The target was octanoyltransferase from Paramagnetospirillum magneticum: MNYPVEWRISDSPVDYPQAIAAMEERVAAIRAGTAPELVWLLEHPPLYSAGTSADPRDLVDPGRFPVYETGRGGQYTYHGPGQRVAYVLLDLKRRGADVRVYVCNLEEWLIRTLARFVVKGERRTGRVGIWVDRGGGREDKIAAIGVRVRHWVTFHGIALNVDPDLSHFEGIVPCGIREHGVTSLWDLGLTPTMDDVDCALMATFPEVFGAD

The starting binder was a nanobody, numbered here sequentially along its chain: DVQLVESGGGLVQPGGSLRLSCAASGFTISTYVMGWFRQAPGKEREFIGAILGSSTFPYYAISERGRFTISRDNSKNTLYLQMNSLRPEDTAVYYCAALHIKDRTFIWFLNADYWGQGTLVTVSS

Co-folded model of the target and the binder:
Amino acid sequence: MNYPVEWRISDSPVDYPQAIAAMEERVAAIRAGTAPELVWLLEHPPLYSAGTSADPRDLVDPGRFPVYETGRGGQYTYHGPGQRVAYVLLDLKRRGADVRVYVCNLEEWLIRTLARFVVKGERRTGRVGIWVDRGGGREDKIAAIGVRVRHWVTFHGIALNVDPDLSHFEGIVPCGIREHGVTSLWDLGLTPTMDDVDCALMATFPEVFGAD
Amino acid sequence: DVQLVESGGGLVQPGGSLRLSCAASGFTISTYVMGWFRQAPGKEREFIGAILGSSTFPYYAISERGRFTISRDNSKNTLYLQMNSLRPEDTAVYYCAALHIKDRTFIWFLNADYWGQGTLVTVSS
């Protein structure tokens, strides 16, 4: 029998160290076969996180928010109120044991979620995350993807910009080039609530990952 | 004292339409996930769809083919299920359910905090 995926929605911002500890506990339990897979929807207080590929030069304003070094893939990113974080804890051994396919599925999940708001999210070769074409050669990042795998159980996941303070991204420089910006659903002129976004994430998850 | 009361069931001909209501008391539906389920004779309870909090976007089971529409009226604290193009296979007892999901873990299809008594829908010529 397949054990269904559990969902968790935290209504108040979750401190980053507490979220990391909770994810590591659940990863161990999933590995041990004592807990189901989990998708955890939350927000964080403002912070910067550094993935394993982060270049210290890309931390432009190190005093602005707490900075956490992490084991997830990727570079610097921002988390804060108005950004929906989804931590995705799946046992890839049951799902084909392929991290590249898993990352592609996270991208597809975000693309389908954005499509429910009539937003065309796109992949870009060499640039992780989901991007929106603004015209005139401008492309803005609307969602970040960062993953970690321990004994074929995933954690970390995605961050989708609903209505964060986009000026907070100015304290970091992704890839050292300022030619590309960030955007959000609200910056694009839409006004979904966090509940609207959560419903879209929940509705599209089984289309990409299968069973609820 | 929490209560969910379904109404609007009855006998309808194939191809017909029916609107079910679920009146809630003792809590505010806009703070819950509100959902519809059905149970045909001799079958397990089947999830139809749900709507979360203040969202305007209902979530439907993958098997649902767009014949049903979930809505709510927060001023009346009432959940609705509009059913169109009804078929004999839709004959079931229809239940509304409420699940408080903030700050907890849940498996939507397996649990709810509150259930109504159900309303019978019979689709027969």
């Amino acid at each position: 029998m397949n054990y269904p995926v559990e969902w968790r929605i935290s209504d108040s911002p979750v401190d980053y160290p507490q979220a990391i500890a909770a994810m590591e506990e659940r990863v161990a339990a999933i590995r041990a076969g004592t807990a189901p897979e989990l998708v955890w929807l939350l927000e964080h207080p403002p912070l910067y996180s550094a993935g394993t590929s982060a270049d210290p030069r890309d931390l432009v304003d190190p005093g602005r928010f707490p900075v956490y070094e992490t084991g997830r893939g990727g570079q610097y990113t921002y988390h804060g109120p108005g950004q929906r974080v989804a931590y995705v804890l799946l046992d890839l051994k049951r799902r084909g044991a392929d991290v590249r396919v898993y990352v592609c599925n996270l991208e597809e999940w975000l693309i389908r979620t954005l499509a429910r708001f009539v937003v065309k999210g796109e992949r870009r070769t060499g640039r992780v995350g989901i991007w929106v074409d603004r015209g005139g050669g401008r492309e803005d990042k609307i969602a970040a993807i960062g993953v970690r795998v321990r004994h074929w159980v995933t954690f970390h996941g995605i961050a989708l910009n609903v209505d964060p303070d986009l000026s907070h991204f100015e304290g970091i420089v992704p890839c050292g080039i300022r030619e590309h910006g960030v955007t959000s659903l609200w910056d694009l002129g839409l006004t979904p609530t966090m509940d609207d976004v959560d419903c879209a994430l929940m509705a599209t998850f089984p289309e990409v990952f299968g069973a609820d | 004292d929490v209560q969910l009361v379904e109404s609007g069931g009855g006998l309808v001909q194939p191809g017909g339409s029916l609107r079910l209501s679920c009146a809630a008391s003792g809590f505010t539906i806009s703070t819950y996930v509100m959902g519809w389920f059905r149970q045909a004779p001799g079958k397990e309870r089947e999830f139809i769809g749900a709507i979360l909090g203040s969202s305007t976007f209902p979530y439907y089971a993958i098997s649902e083919r767009g014949r049903f529409t979930i809505s709510r009226d927060n001023s009346k604290n009432t959940l609705y299920l509009q059913m169109n193009s009804l078929r004999p296979e839709d004959t079931a007892v229809y239940y509304c359910a409420a699940l408080h999901i903030k700050d907890r873990t849940f498996i939507w299809f397996l649990n709810a905090d509150y259930w109504g008594q159900g309303t019978l829908v019979t689709v027969s010529s």

Let's begin with the site. The nanobody's CDR3 loop paired backbone to backbone with a target strand at W7 and I9, reaching the loop residue D11. Its CDR2 loop lay against a helical target surface bearing acidic D195 and D196 and nonpolar F117, C199, A203 and P206.

All structures and binding effects here are computed estimates that experiments would have to confirm. Each variant was built on the best design so far, the incumbent.

## Variant 1: S55R

In CDR2, S55 touched target D195 and hydrogen-bonded to D196. Predicted affinity after S55R stood far below the incumbent's. The variant could not be placed reliably, so contacts could not explain why arginine fared badly beside two acids.

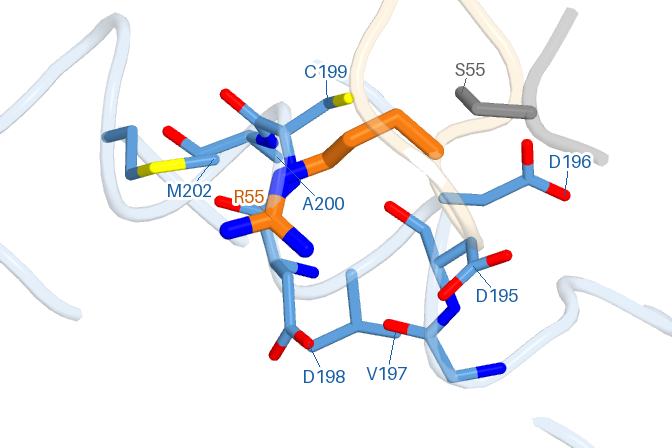
S55R is overlaid on the earlier pose near target D195 and D196, with the old side chain gray, the new one orange and target residues blue. Only one of the repeated predictions is pictured each time, with dashes for its possible hydrogen bonds; a bond that most other predictions lack is treated as absent in the text.

## Variant 2: S55R, T105V

The same substitution was paired with valine at CDR3's T105, which had rested against target E6. Versus the incumbent, this was predicted to be much the weaker binder. Its placement was again uncertain, and valine offered no rescue.

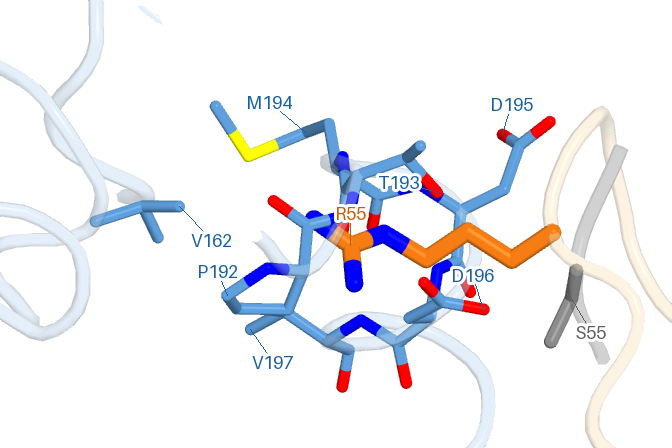
S55R is overlaid on the earlier pose near target P192, D195 and D196.

## Variant 3: D103N

The binder's D103 hydrogen-bonded to the target backbone at I9 and D11. With D103N installed, the nanobody was modelled as an equivalent binder, and the starting design stayed. Asparagine kept those bonds, suggesting that the negative charge was dispensable.

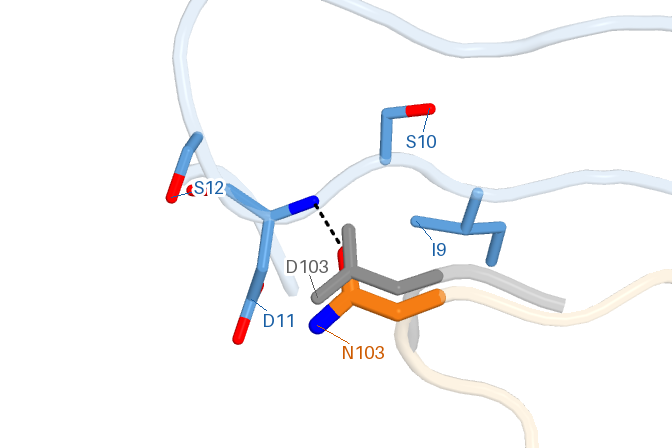
D103N is shown beside target I9 through S12.

## Variant 4: P58T, K102R, D103N, N111D

D103N returned in company. P58 had grazed target R116, K102 had formed salt bridges with target D11 and D195, and N111 had no lasting partner. According to the prediction, this variant bound far better than the incumbent, and all four substitutions were carried forward.

R102 added a salt bridge to target D198, while T58 and N103 gained backbone hydrogen bonds to target R116 and D11, respectively. D111 remained unengaged, and S55 lost its bond to target D196. Arginine's broad charged head plausibly suited the acidic cluster, though no substitution could take sole credit.

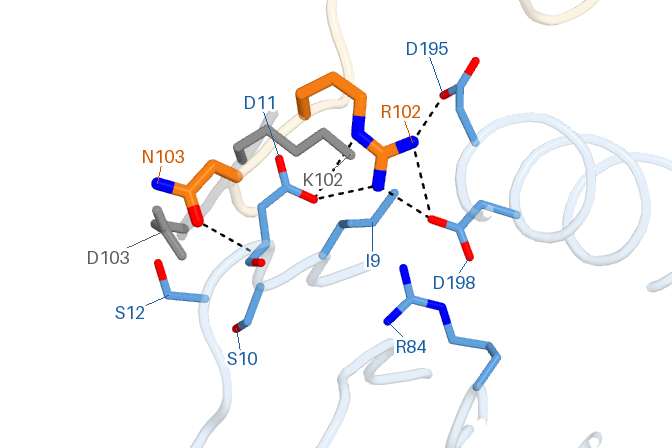
K102R and D103N are shown with target I9, D11, R84, D195 and D198.

## Variant 5: S55R

By now, S55 had no stable contact with the target. Computed affinity after S55R stood above the incumbent's, and arginine was kept.

R55 formed a salt bridge with target D196, hydrogen-bonded to the T191 backbone, and lay against F117 and P192. Notice that this same substitution had been very costly earlier. Perhaps the intervening changes had shifted CDR2 enough to accommodate it.

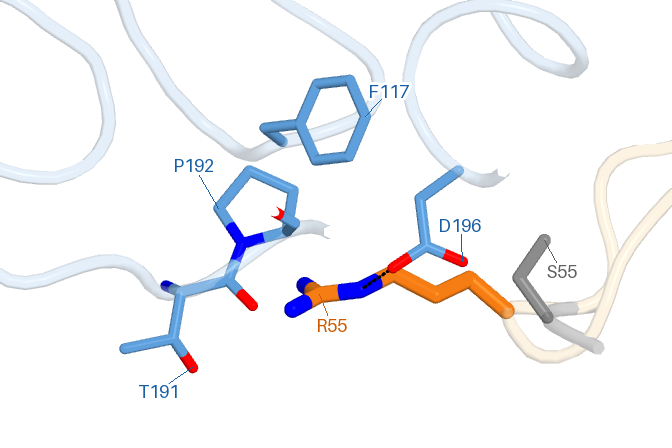
S55R is shown with target F117, T191, P192 and D196.

## Variant 6: L52D, I107A

L52 sat against target C199 and M202, and I107 against target E6. Versus the incumbent, the variant was expected to bind far more weakly.

D52 lost target M202, A107 touched target P4 instead of E6, and neighboring CDR2 contacts loosened. A charge on a nonpolar patch was a likely penalty, although shortening position 107 may also have mattered.

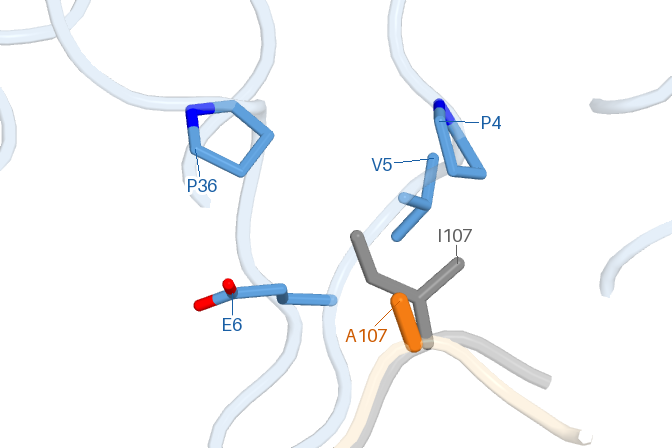
I107A is shown near target P4, V5 and E6.

## Variant 7: N103T

N103 held target I9 and D11 through hydrogen bonds. With N103T installed, the nanobody was predicted to be a greatly inferior binder. No dependable structure emerged, but threonine branches close to the backbone and may have disturbed a pairing that aspartate and asparagine both allowed.

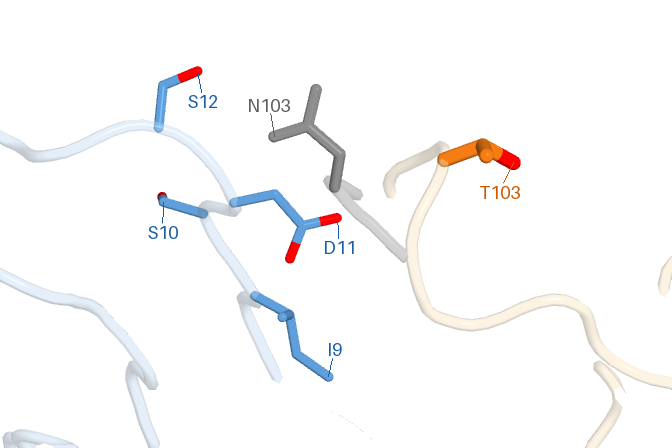
N103T is overlaid on the earlier pose beside target I9 through S12.

## Variant 8: S54Y, R104Y

S54 hydrogen-bonded to target D196, and R104 paired its backbone with target I9. According to the prediction, the double tyrosine variant bound far worse than the incumbent. Either ring might have crowded the interface, but without a trustworthy pose the cause stayed open.

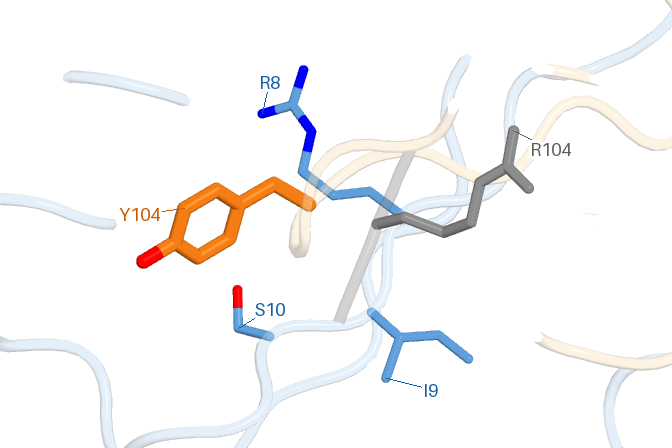
R104Y is shown beside target R8, I9 and S10.

## Variant 9: R55W, I101Y, R102K, I107K

Both arginines formed salt bridges with target aspartates, while I101 touched target I9 and M202, and I107 touched target E6. Modelled affinity after these substitutions stood below the incumbent's.

Y101 gained a hydrogen bond to target D195, and K107 stayed against target E6. However, W55 offered target D196 a hydrogen bond in place of a salt bridge, and K102 bridged only to target D195. Lost charge pairing may have outweighed the gains.

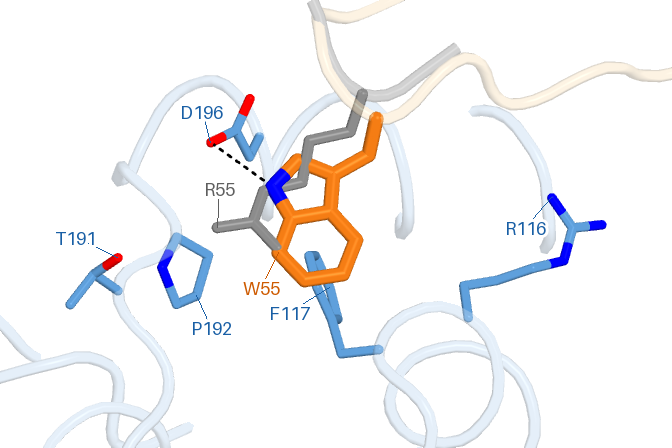
R55W is shown with target F117, P192 and D196.

## Variant 10: T56G, N103E

T56 had no persistent contact, and N103 bonded to target I9 and D11. Versus the incumbent, this variant was predicted to be the stronger binder, and both substitutions were retained.

E103 preserved those bonds and also reached target S10, despite the like charge of nearby D11. G56 stayed unengaged, while F109 met target P206. Glutamate's reach or glycine's backbone freedom could have helped; the two were not separated.

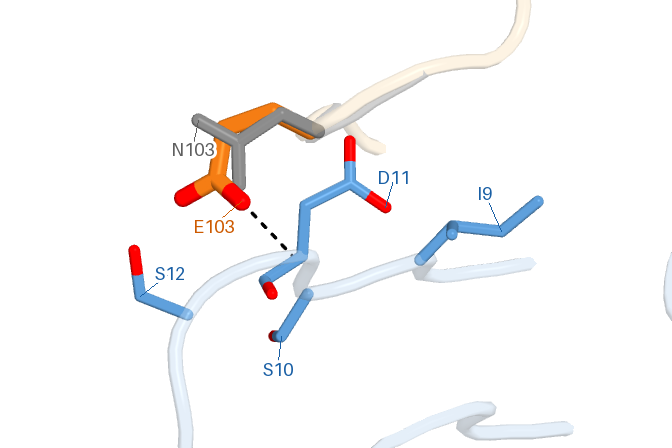
N103E is shown with target I9, S10, D11 and S12.

## Variant 11: V33I, E103D, T105S, W108N

CDR1's V33 brushed target M202, E103 lay along target I9 to D11, and T105 touched target E6. W108 nestled among target W7, M202, A203 and P206. With all four substitutions installed, the nanobody was modelled as an inferior binder.

I33 settled against target M202 and S105 gained hydrogen bonds, but D103 lost target S10, and N108 held none of tryptophan's contacts. Removing that large ring was the likeliest cost.

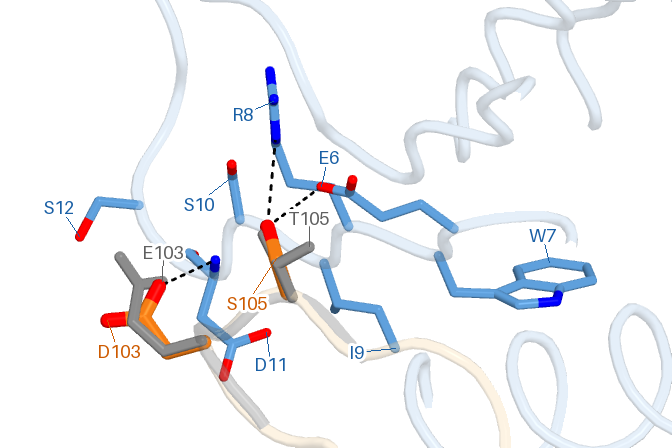
E103D and T105S are shown along target E6 through S12.

## Variant 12: Y59M, I101Y, R102Y, L110M

Y59 covered target A203, P206 and E207, and I101 touched target I9 and M202. R102 engaged the acidic cluster, while L110 skimmed target P4. According to the prediction, this variant bound far worse than the incumbent.

Y102 and M110 had no stable partners, M59 made only glancing contact, and Y101 kept just target I9. E103 also lost its pairing with that residue, so the damage was probably spread across both loops.

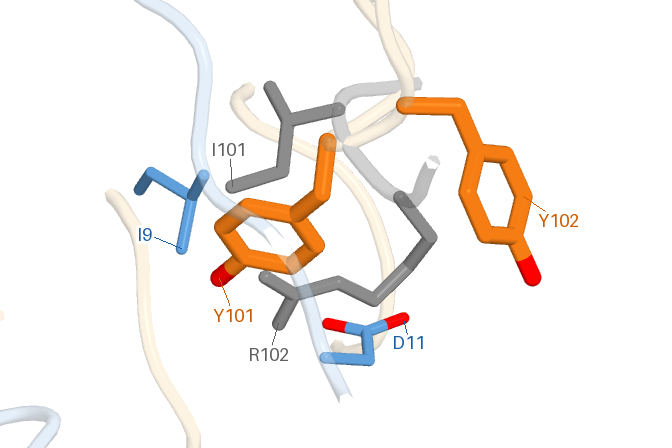
R102Y and I101Y are shown near target I9 and D11, with the old binder overlaid on the new pose.

## Variant 13: T105S

Here T105, resting on target E6, changed alone. Predicted affinity after T105S stood about level with that of the incumbent, which stayed. Serine hydrogen-bonded to target E6 and R8, perhaps merely replacing bonds to water. This suggested that variant 11's loss came from its other substitutions.

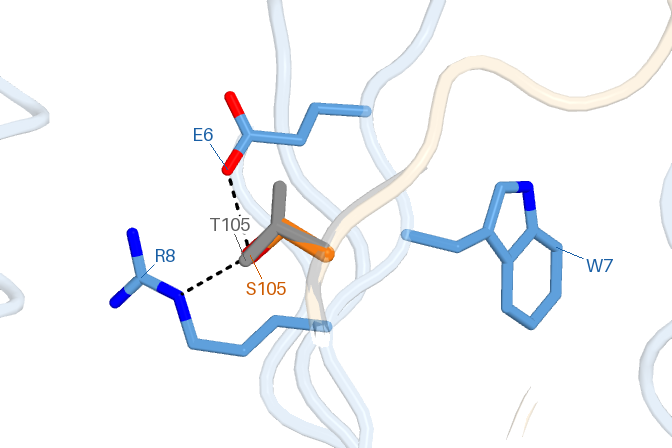
T105S is shown with target E6, W7 and R8.

## Variant 14: S54N, R55K, T58W, I107H

S54 and R55 both engaged target D196, T58 bonded through its backbone to target R116, and I107 touched target P4 and E6. Versus the incumbent, the variant was computed to be about as good a binder, and it was not adopted.

N54 and K55 lost the hydrogen bond and salt bridge to target D196, W58 kept the backbone bond, and H107 hydrogen-bonded to target E6. Gains and losses may have cancelled.

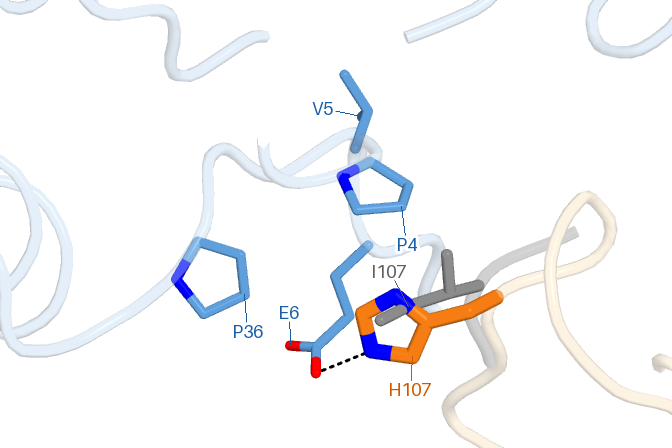
I107H is shown near target P4, V5 and E6.

## Variant 15: L52Y, I101V

L52 and I101 shared target M202, and also touched target C199 and I9, respectively. With both substitutions installed, the nanobody was expected to be a far poorer binder.

Y52 additionally reached target D195, but V101 lost target M202, and F57 left target R116 and A200. The larger ring may have displaced CDR2 while the smaller valine left a gap.

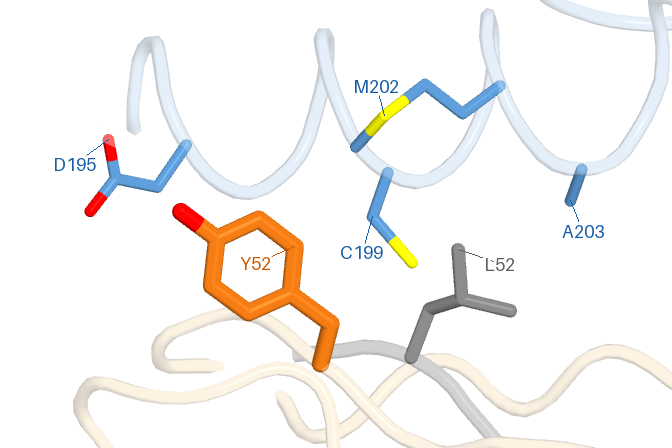
L52Y is shown with target D195, C199, M202 and A203.

## Variant 16: T105R

T105 lay against the target's acidic E6. According to the prediction, T105R bound much like the incumbent, so threonine stayed. Arginine formed a salt bridge with target E6 but approached the target's R8 and R26, where repulsion plausibly offset the attraction.

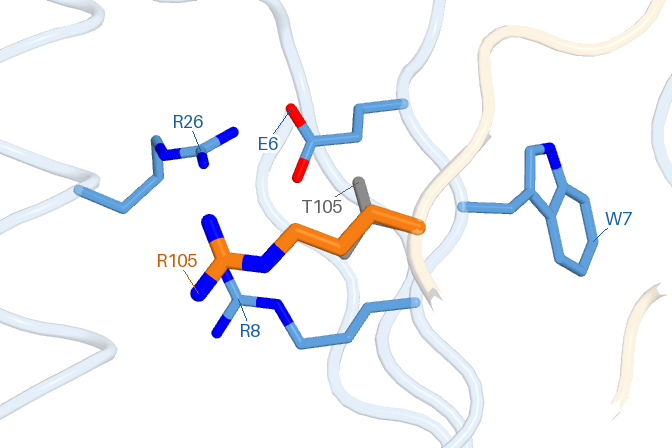
T105R is shown with target E6, R8 and R26.

## Variant 17: I101R

I101 spanned target I9 and M202. Computed affinity after I101R stood below the incumbent's. Arginine gained a salt bridge to target D195 but gave up M202, and the binder's R102 no longer nestled against that aspartate. Nonpolar packing seemed more valuable here than another charge.

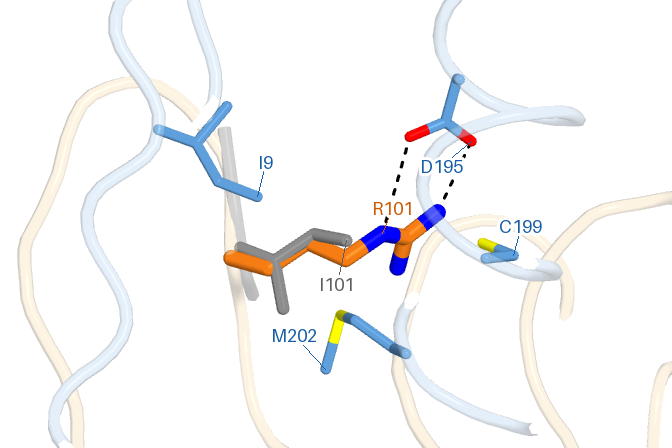
I101R is shown with target I9, D195, C199 and M202.

## The resulting design

The best design overall was variant 10, predicted to bind far better than the start. It carried S55R, T56G, P58T, K102R, D103E and N111D: DVQLVESGGGLVQPGGSLRLSCAASGFTISTYVMGWFRQAPGKEREFIGAILGSRGFTYYAISERGRFTISRDNSKNTLYLQMNSLRPEDTAVYYCAALHIRERTFIWFLDADYWGQGTLVTVSS

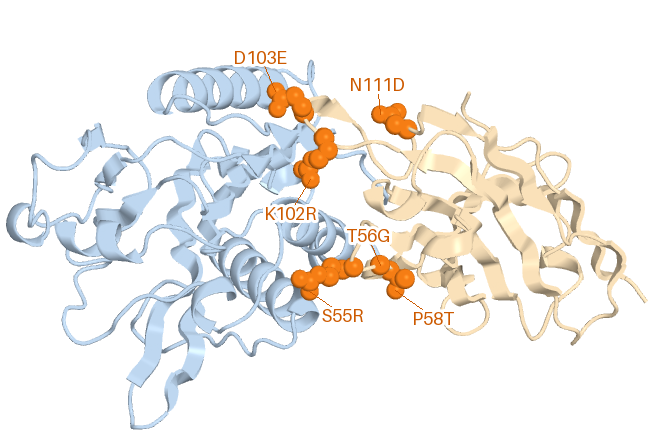
The whole final complex is shown with the target pale blue, the binder pale orange and side chains that differ from the start as orange spheres.

So what did this target want? The predictions favored a CDR3 whose backbone paired with target W7 and I9 through positions 103, 104 and 106. Position 103 accepted aspartate, asparagine or glutamate, with glutamate ranking best alongside G56.

They also favored nonpolar coverage around target M202 from L52, I101, F106 and W108, flanked by aromatic F57 and Y59. For the target's acids, they preferred arginine at binder position 102, facing D11, D195 and D198, and at binder position 55, facing D196, though the latter helped only after variant 4's substitutions. Position 105 was tolerant, and extra polar bonds there brought no clear gain.

The predictions argued against threonine at 103 and arginine at 101. Less certainly, because these changes came in groups, they discouraged charge or bulk at 52, tyrosines at 54 and 104, and giving up R102 or W108.